# Mutating a minibinder against a DUF4269 protein

The target is the DUF4269 domain-containing protein of Paenibacillus zeisoli.

Target sequence: MTVLNPFDPLLVGTVPIEIDLPTSDLDIICHFQDAMIFRDFLIQEYSKYKDFSVKSTVVDSIERVVCYFTYGKWMVEIFGQPKSTFQQNGYKHMIIEYRILSLLGIKAKKRIIELKSRGIKTEPAFGHLLKIQGDPYKVLLEMYQWNEEQLQEYLRFISIDCD

Starting binder sequence: MLTEREREAIERFDRLVDRIRSMRSAFEEVAREIAERYGLDDEELDALIFYGLGRIAANEILEVLEEYARQ

Computed backbone of the complex, before any changes:
Amino acid sequence: MTVLNPFDPLLVGTVPIEIDLPTSDLDIICHFQDAMIFRDFLIQEYSKYKDFSVKSTVVDSIERVVCYFTYGKWMVEIFGQPKSTFQQNGYKHMIIEYRILSLLGIKAKKRIIELKSRGIKTEPAFGHLLKIQGDPYKVLLEMYQWNEEQLQEYLRFISIDCD
Amino acid sequence: MLTEREREAIERFDRLVDRIRSMRSAFEEVAREIAERYGLDDEELDALIFYGLGRIAANEILEVLEEYARQ
Repeated sequence: MTVLNPFDPLLVGTVPIEIDLPTSDLDIICHFQDAMIFRDFLIQEYSKYKDFSVKSTVVDSIERVVCYFTYGKWMVEIFGQPKSTFQQNGYKHMIIEYRILSLLGIKAKKRIIELKSRGIKTEPAFGHLLKIQGDPYKVLLEMYQWNEEQLQEYLRFISIDCD
Repeated sequence: MLTEREREAIERFDRLVDRIRSMRSAFEEVAREIAERYGLDDEELDALIFYGLGRIAANEILEVLEEYARQ
């Protein structure tokens, strides 16, 4: 029985969509009601792990709490916001990345893994694949809002240098 | 140096993470059947797949960590 259950923990990131590397993190996102309670909970439960750190910030008037620690070969990130996990960027990025890979197929997946193996982070790697102008983190969130037809039409116009 | 209990816990954790990858395929197959049966849209299908997988996976990961911490 997990003590994080009250915070609706959800594994996101590269592992669920199978673009992780041996060096990839495990990313868990959470929904909290009170940032101080969540932060104190993370310290109480996880501060004994190797390389533990915790940080509280406010971005655009929204509180964020994140901790990191190491277990075995894995770096674990537990991140919380005062909103549902479906509304968090970590979920949205994972979903749009999954949809793009589903539409472009195995050659795109291999290209993303190749880019990431050279040290490029996931969203920038998608920026490279799609030749995105500007900030790939923002553009991917905009694409998340598109319906399937809009996404398919955009991807059809991508000259498939990646294929 | 790792104790035998620590080594066993880390190996269990590694196997769990490997199992998450295989779980997605099975989860996706079942979710697509449910989506066809009940007429779910793409957003609902994605949620069924990744909320279901992500919630179960997070709980299992955290349970392994919590068991180790209780030592």

All structures and changes in binding described here are computed predictions, not measurements.

1. Problem: In the starting binder, A9 grazes target Y71, I10 rests on target Y71 and G72, and A58 sits against target P9, L10, L11 and I28. Is A9V/I10Y/A58W predicted to strengthen or weaken the complex? Solution: To weaken it greatly, leaving no reliable bound structure. Tryptophan probably overfills the space around position 58, though the other mutations may contribute. The starting binder remains the current lead.

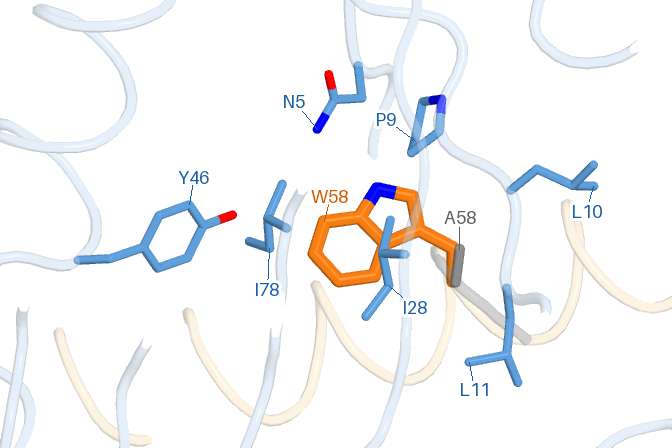
A58W near target P9, L10, L11 and I28, with the old side chain gray, the new one orange and target residues blue. These views use one predicted model apiece and draw its polar contacts as dashes; the text counts only contacts that most of the models share.

2. Problem: Binder G54, in helix 2, shares a backbone hydrogen bond with target L11. Is the predicted effect of G54I on affinity positive, negative or null? Solution: Negative. Isoleucine keeps the bond and packs against target L10, L11, P16, Y91 and M94, but binder D46 loses target I95 and R99. A side chain here may wedge the helix away from its other partners.

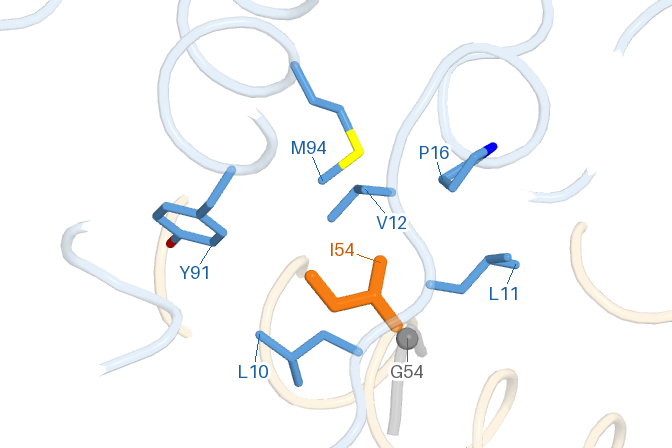
G54I among target L10, L11, P16, Y91 and M94.

3. Problem: Binder N59, in helix 2, lies against target T2. A colleague expects N59Q to bind more poorly than the current lead. Do you agree? Solution: No, it is predicted to bind more strongly. Glutamine only brushes target M1, T2 and N5, while binder R21, E66 and A69 gain packing against target D20, Y46 and Y49, respectively. Its own contacts do not explain the gain, which may be indirect. N59Q is carried forward in the current lead.

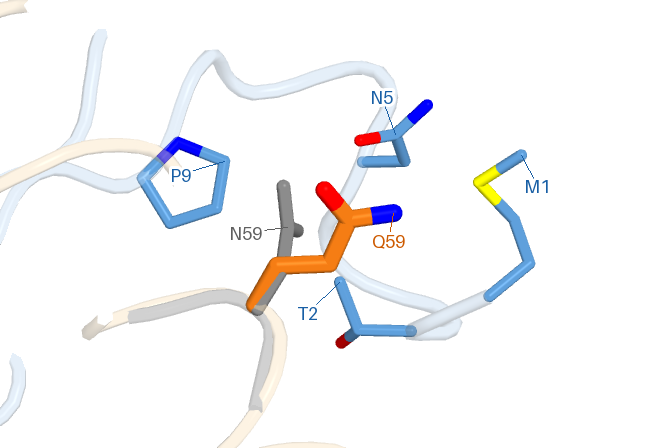
N59Q beside target M1, T2, N5 and P9.

4. Problem: Binder F50, in helix 2, nestles among target P16, I17, M94, I95 and Y98. Give a verdict on F50N: tighter, looser or the same predicted binding? Solution: Much looser. Asparagine reaches only I95 and Y98 of those five. A small polar amide presumably cannot replace a phenyl ring in this hydrophobic pocket.

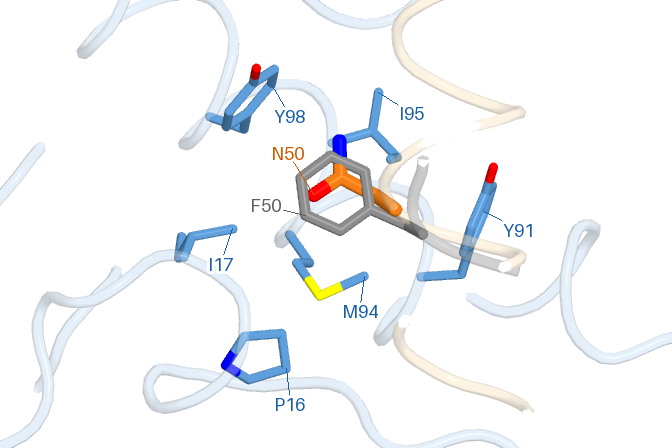
F50N with target P16, I17, M94, I95 and Y98.

5. Problem: Binder E4, in helix 1, has no lasting target contact, A57 in helix 2 touches target L11, and A69 in the terminal loop touches target Y49. How is binding affected by E4A/A57Y/A69Q? Solution: Negatively, in the prediction. Binder Y57 still touches target L11, and Q69 meets target K48 and hydrogen-bonds to the target E45 backbone. However, binder R21 and L53 lose packing against target D20 and P16, respectively, which may outweigh the new bond.

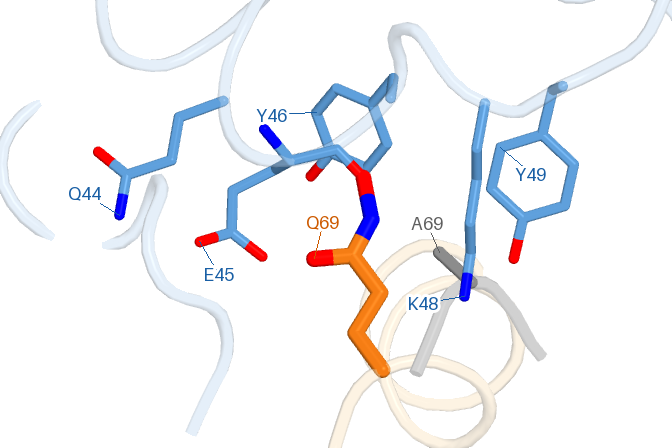
A69Q near target E45, K48 and Y49, with the old binder overlaid on the new pose.

6. Problem: Binder D14 hydrogen-bonds to target W74, E63 to the target M1 backbone, and E66 to target T2, Y46 and the V3 backbone. Does the D14M/E63G/E66V variant lose affinity? Solution: Yes, predicted affinity falls sharply. All those bonds vanish: binder M14 skims target W74, G63 holds nothing steadily, and V66 touches target M1. Losing the polar anchors is a likely cause, and glycine may also destabilize helix 2.

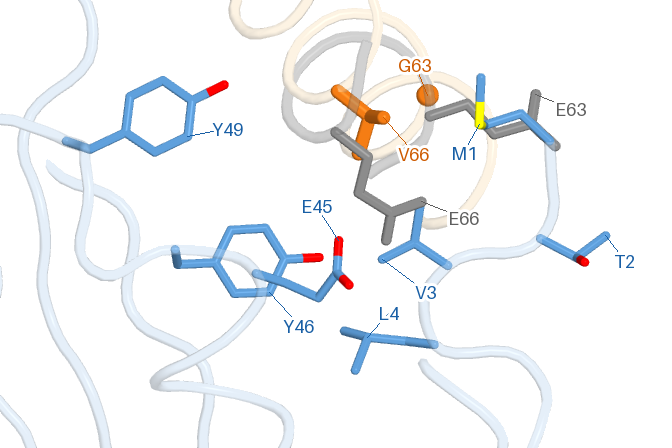
E66V and E63G near target M1, T2, V3 and Y46.

7. Problem: Binder V17 contacts target V15, L26 and W74, E63 contacts target M1 and T2, and L65 lies against target Y49, F69 and Y71. Is V17A/E63K/L65E expected to strengthen or weaken the complex? Solution: To weaken it severely, and no dependable binding arrangement emerges. Placing a carboxylate among aromatic rings is plausibly costly, as are trimming position 17 and reversing the charge at 63, but their effects cannot be separated.

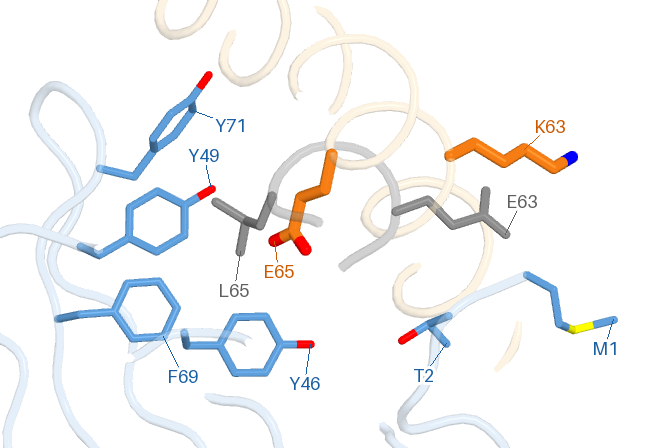
L65E and E63K overlaid on the earlier design's pose, near target M1, T2, Y49, F69 and Y71.

8. Problem: Binder Y51 hydrogen-bonds to target D8 and touches target L10 and F86, R55 skims target D8, P9 and L10, and A69 meets target Y49. Is the computed effect of Y51L/R55A/A69V on affinity positive, negative or null? Solution: Roughly null, so the current lead stays. Binder L51 touches target L10, F86 and Y91, A55 remains marginal, and V69 keeps target Y49. Hydrophobic packing may make up for the lost hydrogen bond.

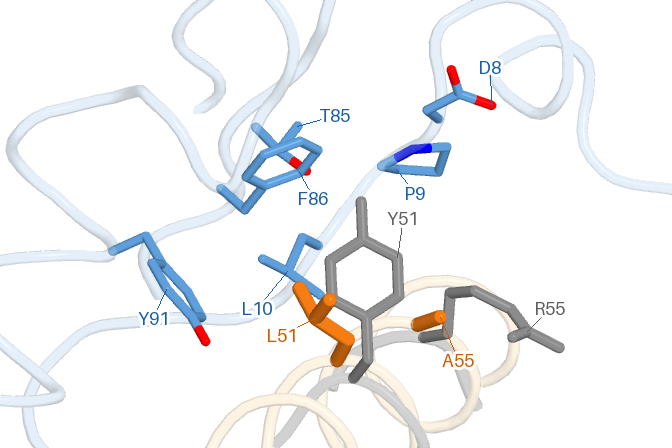
Y51L and R55A with target D8, P9, L10, F86 and Y91.

9. Problem: Binder F50 occupies its hydrophobic pocket, Q59 brushes target M1, T2 and N5, and L65 contacts target Y49, F69 and Y71. A colleague thinks F50I/Q59F/L65V binds more poorly than the current lead. Is that so? Solution: Yes, predicted binding is far poorer. Binder F59 packs against target T2 and P9 and V65 adds target Y46, but I50 loses target P16 and I17. F50N loses the same pair, suggesting that the ring's reach matters as well as its hydrophobicity.

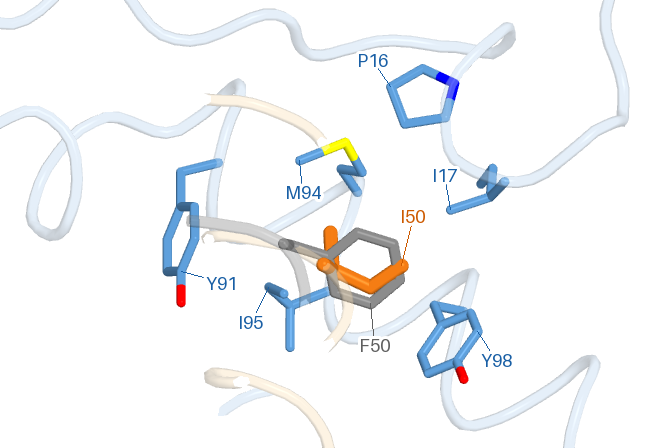
F50I among target P16, I17, M94, I95 and Y98.

10. Problem: Binder I20, in helix 1, grazes target L11 and V15, G54 bonds to the target L11 backbone, and E66 bonds to target T2, V3 and Y46. What is the verdict on I20F/G54I/E66M: tighter, looser or the same? Solution: Far looser by prediction, with no trustworthy model of the complex. G54I is already unfavorable alone, and methionine probably adds to the cost because it cannot reproduce glutamate's hydrogen bonds.

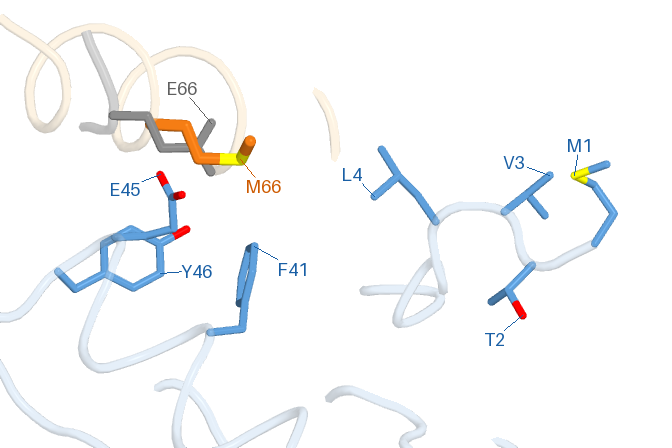
E66M beside target T2, V3, E45 and Y46.

11. Problem: Binder F50 sits among target P16, I17, M94, I95 and Y98, I61 touches target L11, and Y68 touches target Y49 and Y71. How does F50Y/I61V/Y68W affect predicted binding? Solution: Very negatively, and the binder cannot be placed with confidence. The pocket may not accept a buried hydroxyl, although the smaller side chain at 61 or the larger one at 68 could also be responsible.

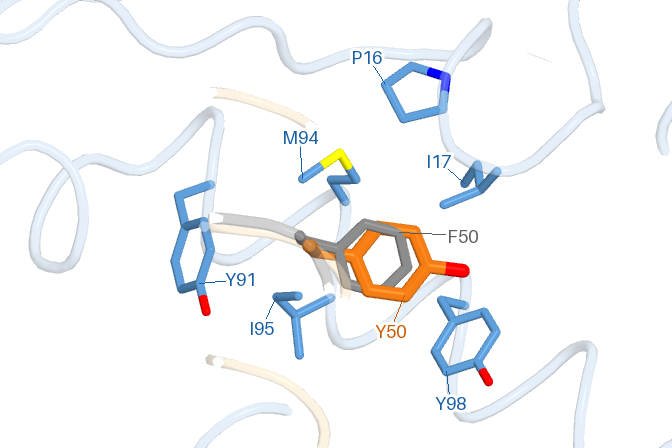
F50Y with target P16, I17, M94, I95 and Y98.

12. Problem: Binder Y51 hydrogen-bonds to target D8, G54 to target L11, and E66 to target T2, V3 and Y46. Does Y51L/G54L/E66D lose affinity? Solution: Yes, a loss is predicted. Binder L51 gives up the bond to target D8, and D66 gives up the one to target T2 while lying near the like-charged target E45. Binder L54 adds target P16 and M94, but D46 loses target I95 and R99, as with G54I. Since Y51L is tolerated in trial 8, the other two mutations are likelier causes.

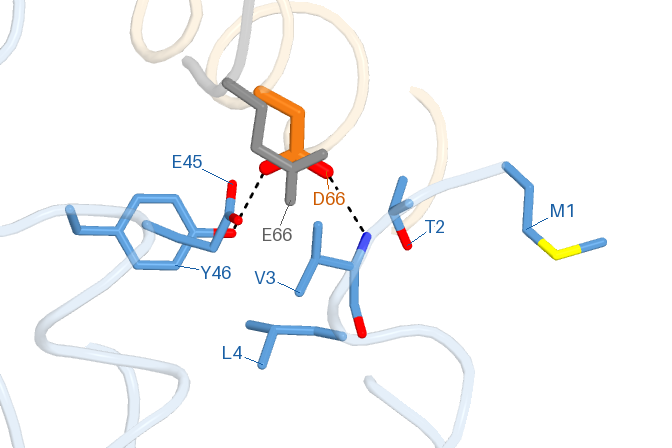
E66D near target T2, V3, E45 and Y46.

13. Problem: Binder F13, in helix 1, rests against target L26, Y71 and W74, G54 bonds to target L11, and R55 skims target D8, P9 and L10. Does F13W/G54Y/R55V strengthen or weaken the modelled complex? Solution: It weakens it greatly, and no credible bound structure remains. Tyrosine at 54 probably blocks the close approach of the backbones, and tryptophan may crowd the site at 13.

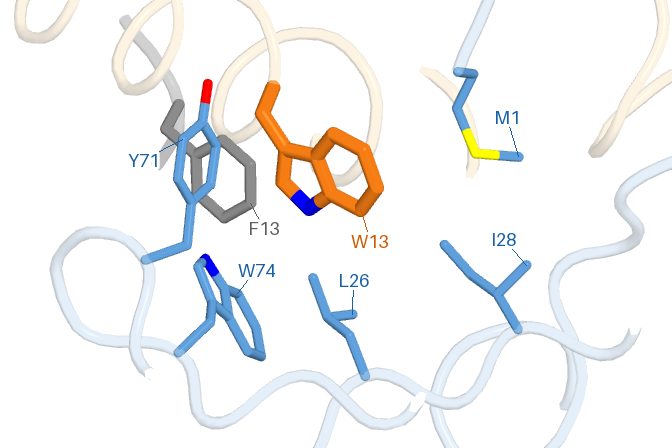
F13W among target L26, I28, Y71 and W74.

14. Problem: In helix 2, binder A47 touches target F86 and L65 contacts target Y49, F69 and Y71, while R70 in the terminal loop grazes target V3 and E45. Is the predicted effect of A47I/L65A/R70I on affinity positive, negative or null? Solution: Positive, and all three mutations join the current lead. Binder I47 still touches target F86, and A65 keeps target Y71 and a backbone hydrogen bond to target Y49. Binder I70 packs against target Y71 and pairs backbones with target K50, while the binder Y68 backbone bonds to target Y71. A smaller residue at 65 may let the loop settle onto the target, but no mutation is tested alone.

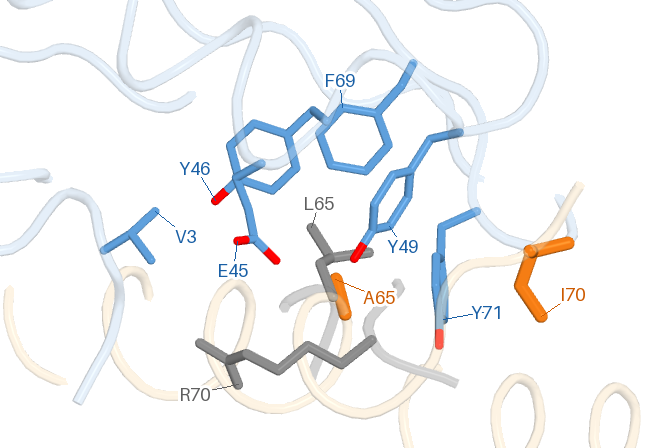
L65A and R70I with target V3, E45, Y49, F69 and Y71.

15. Problem: Binder L53 touches target P16, G54 bonds to target L11, and A65 contacts target Y49 and Y71. A colleague suspects that L53Y/G54T/A65L binds more poorly than the current lead. What is your opinion? Solution: The prediction agrees, by a wide margin. These contacts persist and binder L65 regains target F69, yet binder R32 loses its bond to target Y98 and D46 loses target I95. That last loss echoes G54I and G54L, so threonine may be displacing the helix.

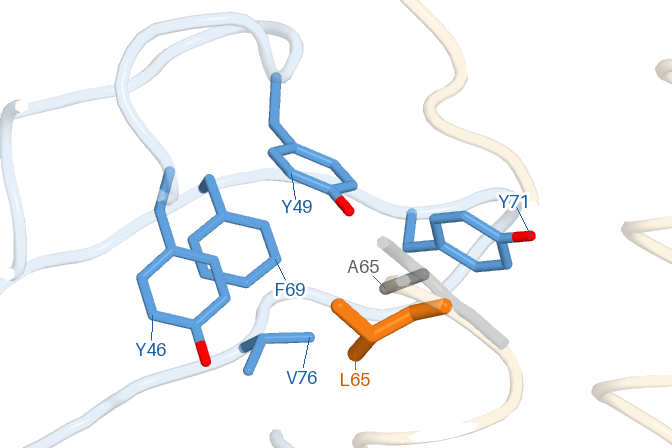
A65L beside target Y46, Y49, F69 and Y71.

16. Problem: Binder D14 bonds to target W74, D46 touches target I95 and forms a salt bridge with target R99, and R55 skims target D8, P9 and L10. Give a verdict on D14M/D46Y/R55L: tighter, looser or the same? Solution: Much looser, as computed. Binder Y46 contacts target I95, Y98 and R99 and hydrogen-bonds to target E148, but the salt bridge is gone. Binder M14 has no steady partner, L55 stays marginal, and V17 loses target L26. The new packing apparently cannot repay these losses.

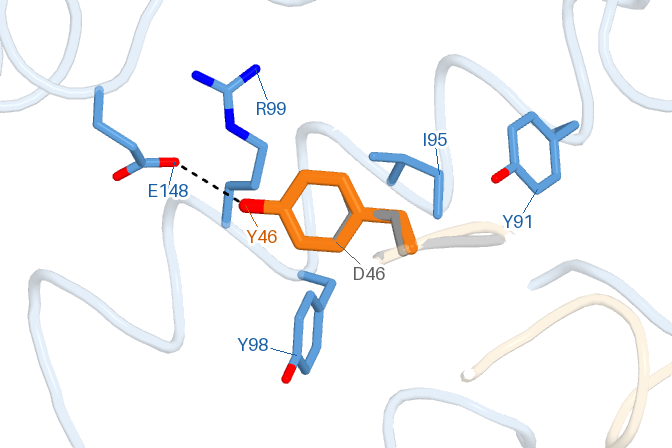
D46Y near target I95, Y98, R99 and E148.

17. Problem: Binder R21 forms a salt bridge with target D20, L53 touches target P16, and E66 bonds to target T2, V3 and Y46 beside the like-charged target E45. How is binding affected by R21K/L53F/E66Q? Solution: It is predicted to suffer. Binder K21 keeps the salt bridge, but F53 makes no lasting contact and Q66 holds only target T2. Relieving the charge repulsion seems not to compensate for the missing bonds and packing.

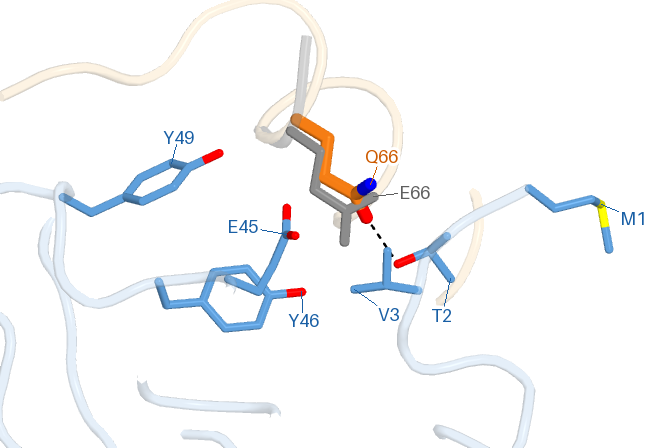
E66Q with target T2, V3, E45 and Y46.

18. Problem: Binder A9 grazes target Y71, Y51 contacts target D8 and F86, and L62 sits against target T2, L4, P9 and I28. Does A9Q/Y51L/L62P lose affinity? Solution: Yes, the predicted loss is large, with no reliable placement on the target. Proline is the likeliest cause, since it removes a well-packed leucine and lacks the backbone amide hydrogen that helps hold helix 2 together.

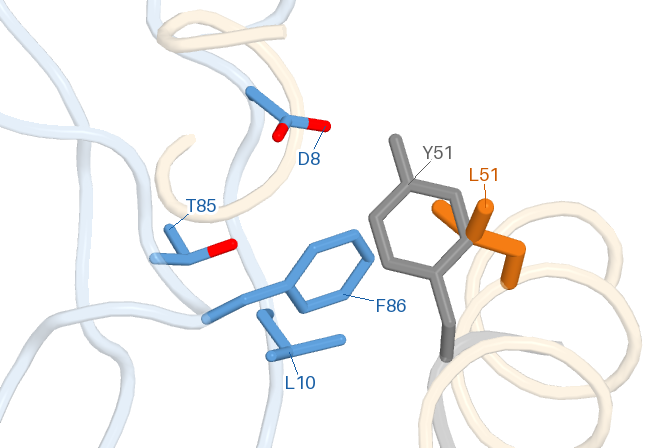
Y51L overlaid on the earlier design's pose, near target D8, L10, T85 and F86.

The best design overall comes from trial 14. It carries A47I/N59Q/L65A/R70I and is predicted to bind far better than the starting binder.

Final binder sequence: MLTEREREAIERFDRLVDRIRSMRSAFEEVAREIAERYGLDDEELDILIFYGLGRIAAQEILEVAEEYAIQ

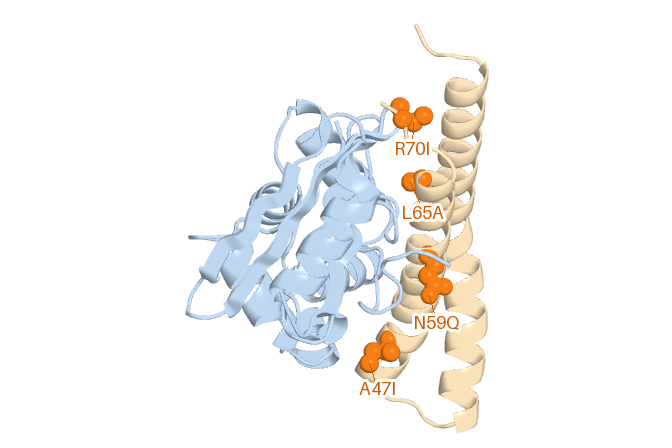
The whole final complex, with the target pale blue, the binder pale orange and side chains that differ from the start as orange spheres.

Against this target, the predictions favor a closely fitting helix 2. They prefer phenylalanine at binder position 50, reaching target P16, I17, M94, I95 and Y98, and glycine at 54, where the backbone bonds to target L11. Single mutations support both preferences, as well as glutamine at 59, which hydrogen-bonds to target N5 in the final model.

Evidence from combined mutations is less certain. It favors a small residue at binder position 58 and hydrophobic packing from F13, V17 and L62. Around these, the models retain charged anchors: binder D14 with target W74, R21 with target D20, D46 with target R99, and E63 and E66 with the target's N-terminal residues. Alanine at 65 is favored together with isoleucine at 47 and 70, while positions 51, 55 and 69 show some tolerance.

The predictions argue against adding a side chain at 54 or replacing the phenyl ring at 50 and, more tentatively, against bulk at 58, proline at 62, charge at 65 and replacing the acidic anchors. Extra contacts at a mutated site can come at the cost of others along the interface.